How does an antibody grip a surface where opposite charges sit side by side? This site, on a DUF7673 domain-containing protein from Chromobacterium, mixes arginines and aspartates across helices and loops, with polar glutamines and a few nonpolar side chains among them.

Target sequence: MDNHLTKIHQISRFCATAQDKGHPALARLMTHAQRDSGQSQVVASFLLSLYNGSRFKFDLTNFRRLDLEVFTDCLSVLEMDWSPLQEVHTYFKNGGEVFEKLAEDWRIKDYSKETTR

Starting antibody Fv: VH: QVQLQQSGPRLVRPSQTLSLTCAISGDSVSNTKAAWSWIRQSPSRGLEWLGRTSYQVKWLNDYAVSVKSRITVNPDTSRNQFTLQLNSVTPEDTALYYCARSPNEEGPPPRGYFDYWGQGTLVTVSS VL: QSALTQPASVSGSPGQSITISCTGTSSDVRPYLDINWYQQHPDKAPKVLLYENTKRASGVSSRFSGSKSGNTASLTISGLQAEDQADYHCSSALSIDYIVFGGGTKLTVL

Modelled complex:
Amino acid sequence: MDNHLTKIHQISRFCATAQDKGHPALARLMTHAQRDSGQSQVVASFLLSLYNGSRFKFDLTNFRRLDLEVFTDCLSVLEMDWSPLQEVHTYFKNGGEVFEKLAEDWRIKDYSKETTR
Amino acid sequence: QVQLQQSGPRLVRPSQTLSLTCAISGDSVSNTKAAWSWIRQSPSRGLEWLGRTSYQVKWLNDYAVSVKSRITVNPDTSRNQFTLQLNSVTPEDTALYYCARSPNEEGPPPRGYFDYWGQGTLVTVSS
Amino acid sequence: QSALTQPASVSGSPGQSITISCTGTSSDVRPYLDINWYQQHPDKAPKVLLYENTKRASGVSSRFSGSKSGNTASLTISGLQAEDQADYHCSSALSIDYIVFGGGTKLTVL
């Protein structure tokens, strides 16, 4: 009983903290991804992989190309998305359209367009 | 063989815009495996990377934090060149300016070595 | 102050070997980052000597070699010649838009 309750409290506290840090981090990352810099390309690919991981892939070693503060924001968003309250795009007005435009602007490879069979 | 040829005015007044051009031969400014940088050199700060333009799926621009609010690096595919614009200059912007090419590989580590350099243009910012 | 620290000057006689160090002194300099080396003669543009710590650029003599241990990279010039008298710079890309050069080392050949 005590170990089970301790685990529930750990998970609840982690998710609450992750939400508080991740929501502002997600907003900062989206702003960054709409610029035209080399780091913005990496951030866009990261966000799209959270939006739809079967369509958009992310090479984890590209994190090494980011400034520390941008990388830390990516980690905060990952913590929030581990057990998400809502999908990353739903934090934005017309978020589906925003993320689809991001994919188009960066021409991120869309694996749903791969030949089946 | 890649060659970079610089041009532009050598004297700029404070508060004006410094503009330099780098013409490329032996390569294309739109080569996806290259990036095109401006670097300056002064006695007080040594070599200082300013910014870069490169083409991948679209034109990318990356700028050093110290000049990010004042700098623009523009490619020109029709003339096969790229330009530096640095706004609101002060005497601290007096330096020898170089353009340079670097390999543009897509994986880590970040790109950071410059295999071809222009001849240099000494720009003095003075009243 | 630069995130990469080099000695201001070194000297040597013809035929000797000398070593120039480049040390990361900022927390932004991580051990896996590659160090590049440039030679610059007076009134000339820098010329790349080594990249990725140890790799020689095309046309660079095997007298130039590099090594790296932890946060310190080294450029070694063996068989020192008069034309090696120049400034030597190390550099590294700490991120996509954060590229840094060391303060430079003046090599004098006596």

HC and LC mark the antibody's heavy and light chains, numbered sequentially along each sequence shown. Nothing here is measured in a lab: every structure and every outcome is computed. Each variant is made from the best design so far, called the reference, and compared with it.

## HC Arg111Glu

If the HC Arg111Glu variant were made, would it lose its grip on the target?

Prediction: No, its grip would tighten, and it becomes the reference. The starting antibody has no reliable placement on the target, whereas the new glutamate in CDR-H3 forms a salt bridge with target Arg65. Reversing the charge probably turns repulsion into attraction.

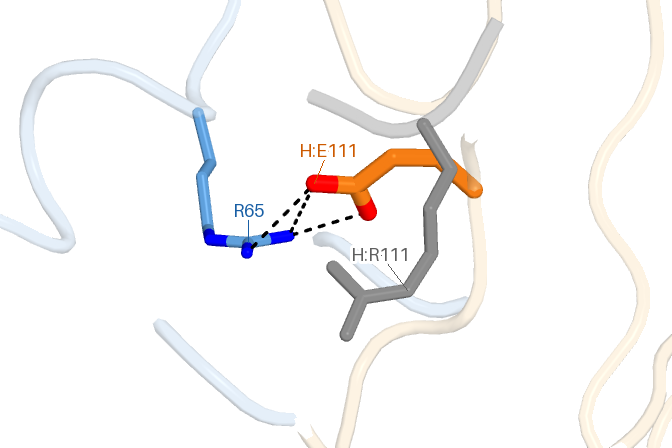
HC Arg111Glu beside target Arg65, with the old side chain in gray, the new one in orange and the target in blue. These views use one predicted model apiece and draw its polar contacts as dashes; the description keeps to bonds found in a majority of the models.

## HC Lys58Trp, LC Ile96Trp

Is the variant with HC Lys58Trp and LC Ile96Trp a weaker or stronger partner?

Prediction: Much weaker, it appears. In the reference, HC Lys58 in CDR-H2 rests against target Trp106, and LC Ile96 in CDR-L3 fits against target Gly38, Gln39 and Arg65. The variant cannot be placed with confidence. Tryptophan may be too bulky at either position or both.

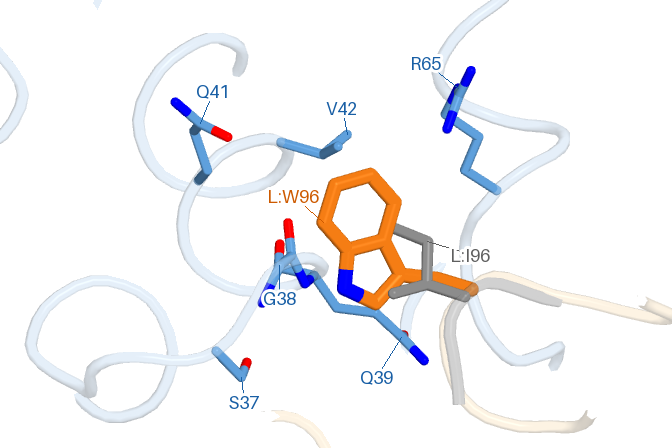
LC Ile96Trp, overlaid on the reference pose, near target Gly38, Gln39 and Arg65.

## HC Pro109Asp

Is HC Pro109Asp something I'd regret ordering?

Prediction: Probably, as modelled binding gets worse. This CDR-H3 proline lies against target Arg65, and with aspartate the pose becomes uncertain. No contacts explain the loss, but a nearby arginine evidently does not guarantee that an acid helps.

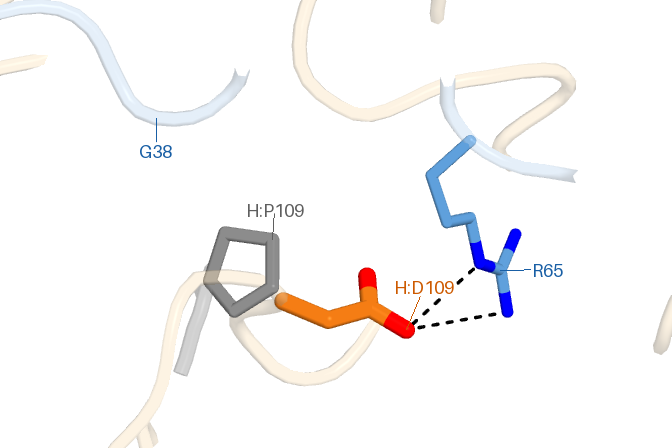
HC Pro109Asp with target Gly38 and Arg65.

## HC Lys58Pro, HC Leu60Tyr

Do HC Lys58Pro and HC Leu60Tyr leave the antibody binding better or worse than the reference?

Prediction: Far worse. Both original CDR-H2 residues press against target Trp106, and the variant has no dependable pose. Proline may distort the loop, or tyrosine may crowd the tryptophan; their effects cannot be separated.

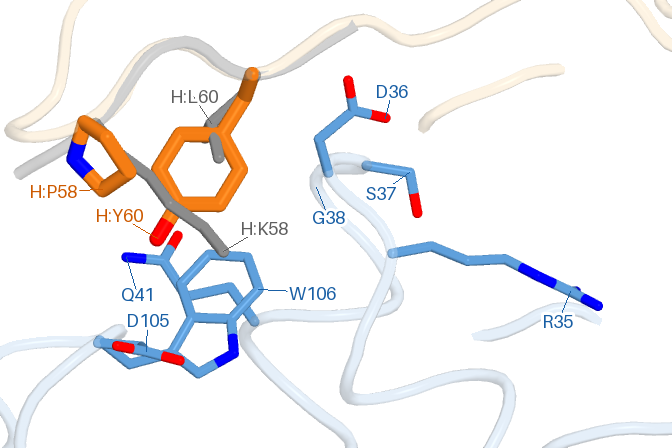
HC Lys58Pro and Leu60Tyr, overlaid on the reference pose, near target Asp36, Ser37 and Trp106.

## LC Leu94Ile, LC Ile96Leu

How does LC Leu94Ile with LC Ile96Leu rate: better binder, worse binder or equivalent?

Prediction: A better binder, so both CDR-L3 mutations carry forward. LC position 94 goes from no steady contact to grazing target Arg64. LC Leu96 keeps the packing on target Gly38, Gln39 and Arg65 and adds a backbone-to-backbone hydrogen bond with that arginine, while LC Ser95 now meets target Asp67. Moving the side-chain branches may seat the loop more closely.

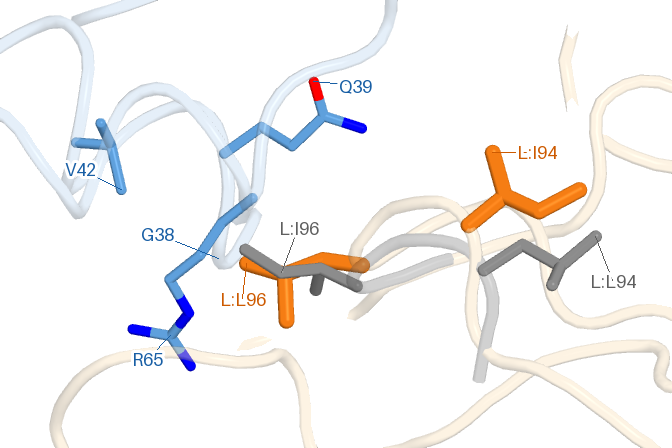
LC Leu94Ile and Ile96Leu with target Gly38, Gln39, Val42 and Arg65.

## HC Val57Gln, HC Lys58Val

Do HC Val57Gln and HC Lys58Val weaken the interaction?

Prediction: Yes, severely. HC Val57 lies against target Trp106 and Arg107, with HC Lys58 also on the tryptophan. After the mutations, no convincing pose remains. Polar glutamine may suit that surface poorly, or valine may lack lysine's reach.

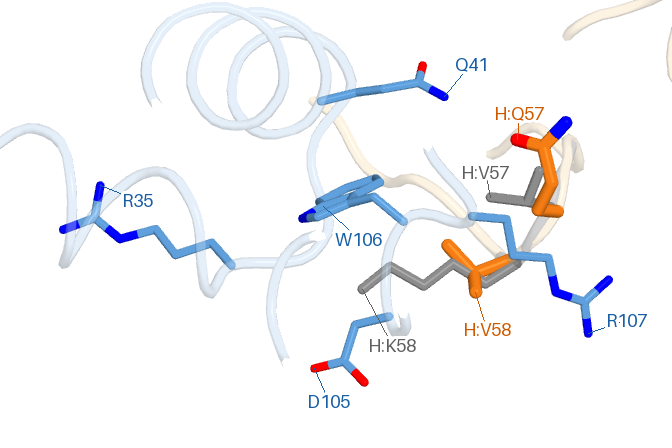
HC Val57Gln and Lys58Val, overlaid on the reference pose, near target Trp106 and Arg107.

## LC Arg30Tyr

If the LC Arg30Tyr variant were made, would it lose its grip?

Prediction: Yes, its grip would loosen greatly. This CDR-L1 arginine only brushes target Arg64, yet tyrosine leaves the antibody's placement unresolved. So light a contact does not explain so large a loss.

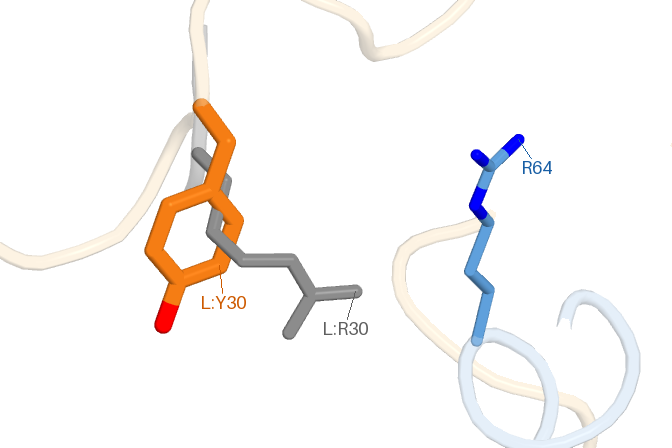
LC Arg30Tyr beside target Arg64.

## HC Pro110Asp, LC Ser95His

Is the variant with HC Pro110Asp and LC Ser95His a weaker or stronger partner?

Prediction: Weaker, it appears. HC Pro110 in CDR-H3 sits against target Arg65, which aspartate hardly reaches. LC His95 preserves serine's packing on target Leu66 and Asp67 but loses its hydrogen bond to the latter. Either loss could be responsible.

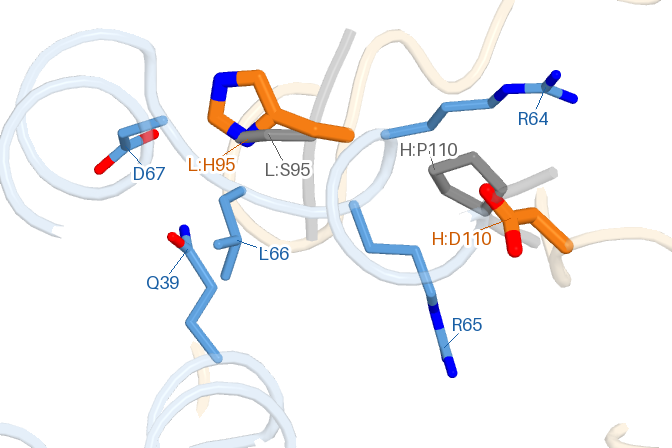
LC Ser95His and HC Pro110Asp with target Arg65, Leu66 and Asp67.

## LC Asp97Ser, LC Tyr98Asn

Would I regret ordering LC Asp97Ser with LC Tyr98Asn?

Prediction: No, modelled binding improves, making this the reference. LC Asp97 in CDR-L3 hydrogen-bonds to target Gln39 but sits near another negative charge, target Asp67. Serine bonds to both, plausibly relieving repulsion. LC position 98 just skims target Asp67 before and after, though its contribution cannot be excluded.

Elsewhere, HC Leu60 gains contact with target Ser37, and the salt bridge from HC Glu111 to target Arg65, absent in the preceding reference, returns.

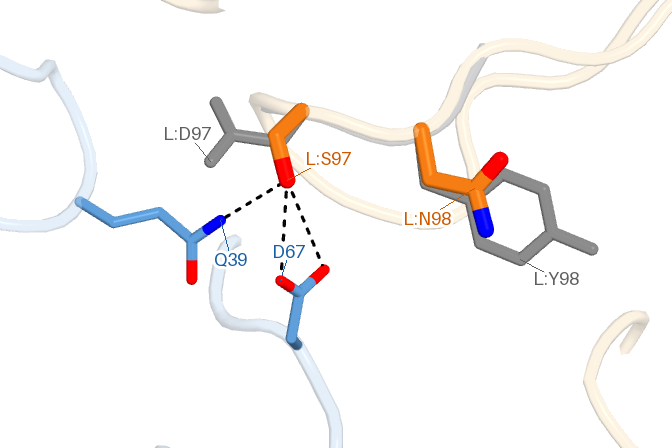
LC Asp97Ser and Tyr98Asn with target Gln39 and Asp67.

## HC Trp59Tyr, HC Pro109Met, LC Leu96Gln

Do HC Trp59Tyr, HC Pro109Met and LC Leu96Gln leave binding better or worse?

Prediction: Much worse, with no trustworthy pose. In the reference, HC Trp59 and HC Pro109 only graze target Asp36 and Arg65, respectively, whereas LC Leu96 nestles against target Gly38, Gln39 and Arg65. Making that leucine polar is a plausible cause, but it is not tested alone.

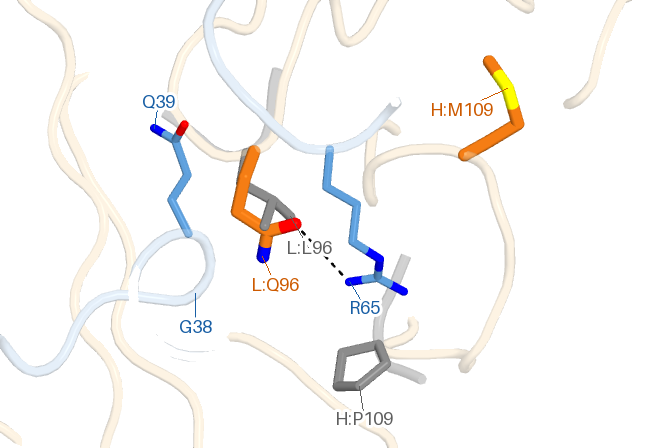
LC Leu96Gln and HC Pro109Met with target Gly38, Gln39 and Arg65.

## HC Pro103Tyr

How does HC Pro103Tyr rate: better binder, worse binder or equivalent?

Prediction: About equivalent, so the reference stands. Neither proline nor tyrosine at this CDR-H3 position makes lasting contact with the target.

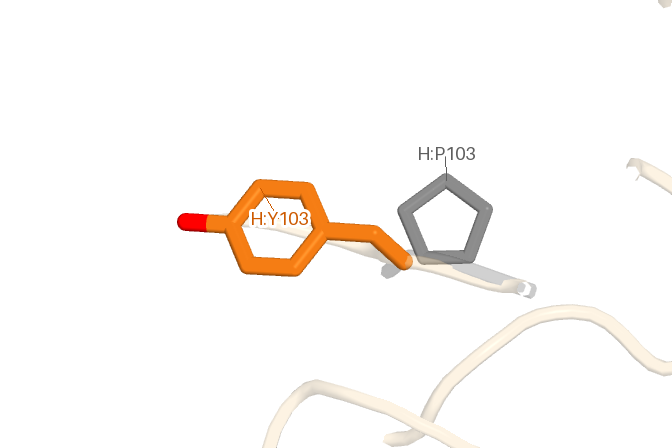
HC Pro103Tyr, with no target residue close enough to draw.

## HC Pro109Gly

Does HC Pro109Gly weaken the interaction?

Prediction: No, it is essentially unaffected, and the mutation is not kept. Glycine, like proline in this reference, just brushes target Arg65, suggesting that the ring is dispensable. Elsewhere, HC Lys58 gains packing on target Asp36, while HC Lys68 comes near the like charge of target Arg35.

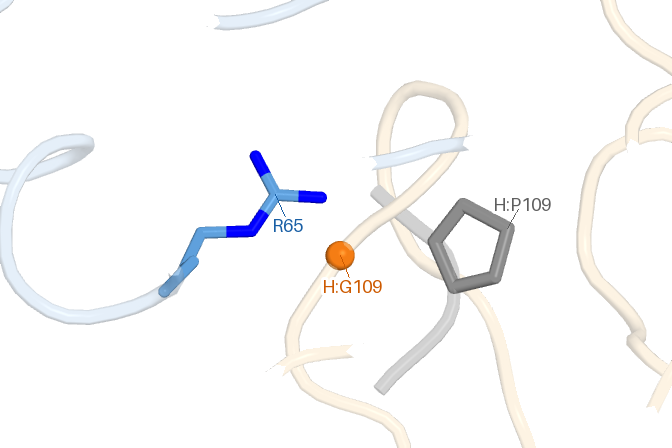
HC Pro109Gly beside target Arg65.

## LC Leu96His

If the LC Leu96His variant were made, would it lose its grip?

Prediction: Yes, its grip would loosen. Histidine keeps leucine's contacts and adds a hydrogen bond to target Arg65, and HC Asn61 gains one to target Asp36. However, HC Glu111 loses its salt bridge with target Arg65, and HC Leu60 leaves target Ser37. The new bonds apparently do not repay those losses.

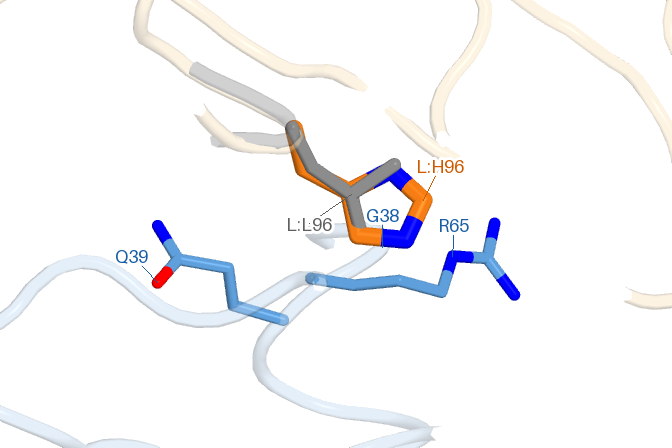
LC Leu96His with target Gly38, Gln39 and Arg65.

## LC Ser95Ile

Is the LC Ser95Ile variant a weaker or stronger partner?

Prediction: Far weaker, it appears. Serine lies against target Leu66 and Asp67 and hydrogen-bonds to the aspartate. With isoleucine, no clear pose emerges, perhaps because a larger, nonpolar group cannot satisfy that carboxylate.

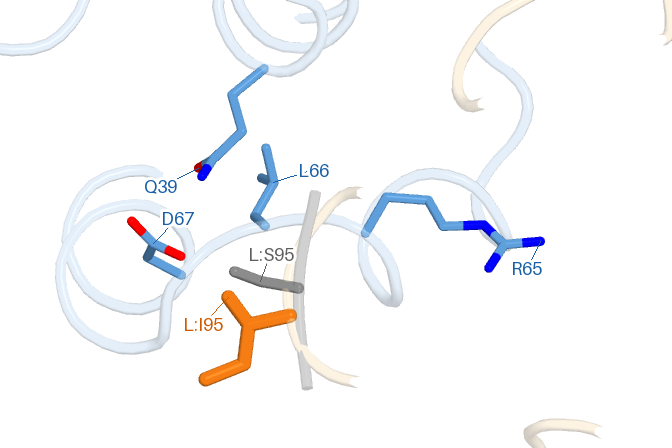
LC Ser95Ile with target Arg65, Leu66 and Asp67.

## LC Ser95Thr

Is LC Ser95Thr something I'd regret ordering?

Prediction: Not really; modelled binding is about the same, and the reference keeps serine. Threonine retains the packing and the hydrogen bond to target Asp67 and adds contact with target Arg65, while HC Lys68 approaches the like-charged target Arg35. Compared with isoleucine, which is also branched, this points to the hydroxyl as the useful feature.

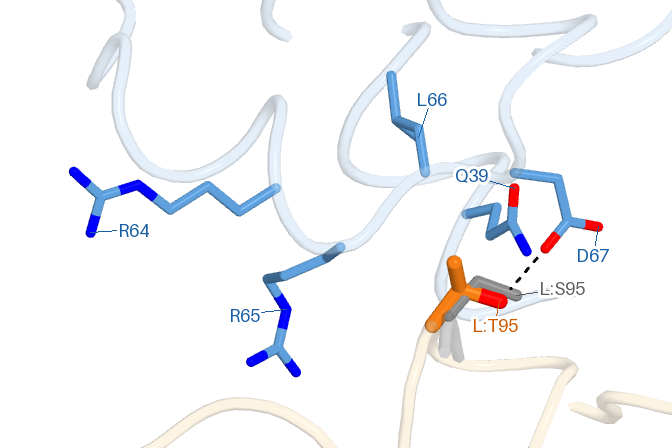
LC Ser95Thr with target Arg65, Leu66 and Asp67.

## HC Ser54Tyr, HC Pro108Asp, LC Leu96Ile

Do HC Ser54Tyr, HC Pro108Asp and LC Leu96Ile leave binding better or worse?

Prediction: Better, and all three carry forward. HC Tyr54 in CDR-H2 hydrogen-bonds to the backbone of target Gly38, where the shorter serine has no steady contact. HC Asp108 gives up proline's faint touch on target Arg65, and LC Ile96 keeps leucine's packing and backbone bond.

HC Lys58 and Leu60 gain packing on target Asp36, as does HC Pro109 on target Arg65. Lost are the HC Glu111 salt bridge, the HC Leu60 contact with target Ser37 and the LC Ser97 bond to target Asp67. Tyrosine's reach may help, but no variant isolates it.

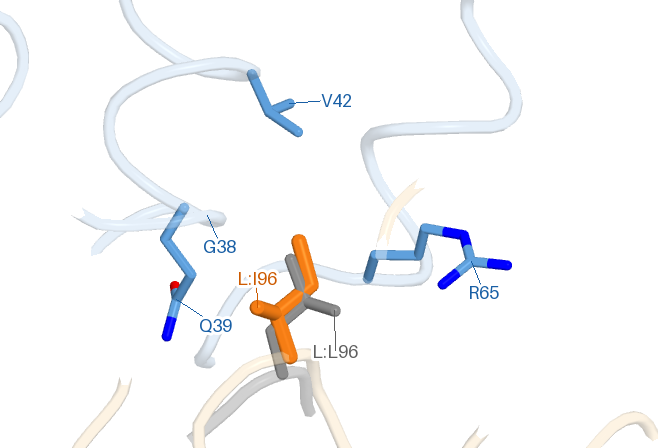
LC Leu96Ile with target Gly38, Gln39, Val42 and Arg65.

## HC Pro103Tyr, HC Pro109Gly

How does HC Pro103Tyr with HC Pro109Gly rate: better binder, worse binder or equivalent?

Prediction: A better binder, and both are kept. HC position 103 still has no steady contact, and HC Gly109 touches target Arg65 more lightly than proline does. Yet HC Glu111 regains its salt bridge, and HC Leu60 returns to target Ser37. Each mutation alone is neutral in the earlier reference, so removing both prolines, now alongside HC Asp108, may let CDR-H3 settle differently.

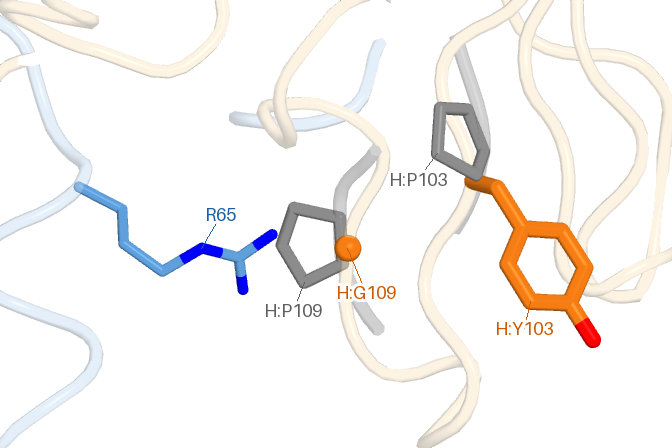
HC Pro103Tyr and Pro109Gly with target Arg65.

## What does this target want from a binder?

That last variant is the best overall, with a confidently modelled interface and far better predicted binding than the start.

Final sequence: VH: QVQLQQSGPRLVRPSQTLSLTCAISGDSVSNTKAAWSWIRQSPSRGLEWLGRTYYQVKWLNDYAVSVKSRITVNPDTSRNQFTLQLNSVTPEDTALYYCARSYNEEGDGPEGYFDYWGQGTLVTVSS VL: QSALTQPASVSGSPGQSITISCTGTSSDVRPYLDINWYQQHPDKAPKVLLYENTKRASGVSSRFSGSKSGNTASLTISGLQAEDQADYHCSSAISISNIVFGGGTKLTVL

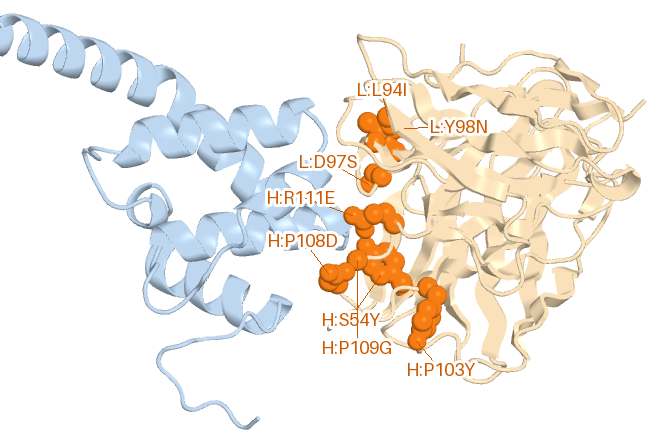
The whole final complex, with the target in pale blue, the antibody in pale orange and side chains that differ from the start as orange spheres.

Around target Arg65, the predictions favor an acid at HC 111 and an aliphatic isoleucine or leucine at LC 96, which also covers target Gly38 and Gln39. Near target Asp67, they favor serine or threonine at LC 95 and, less certainly, a neutral hydrogen-bonding residue at LC 97, where serine bonds to target Gln39. LC Arg30 and Tyr32 hydrogen-bond to target Arg64 in the final model, the arginine to its backbone.

On the other patch, the predictions favor keeping HC Val57, Lys58 and Leu60, whose hydrocarbon portions suit target Trp106; the lysine also forms a salt bridge with target Asp36. Hydrogen bonds to the target backbone complete this patch, from HC Tyr54 and Asp62 to target Gly38, and from HC Asn61 to target Asp36.

The predictions disfavor arginine at HC 111, aspartate at HC 109, tyrosine at LC 30, isoleucine at LC 95 and histidine at LC 96. Replacing HC Lys58, or putting tryptophan or glutamine at LC 96, also looks risky, though those mutations are tested only in combinations.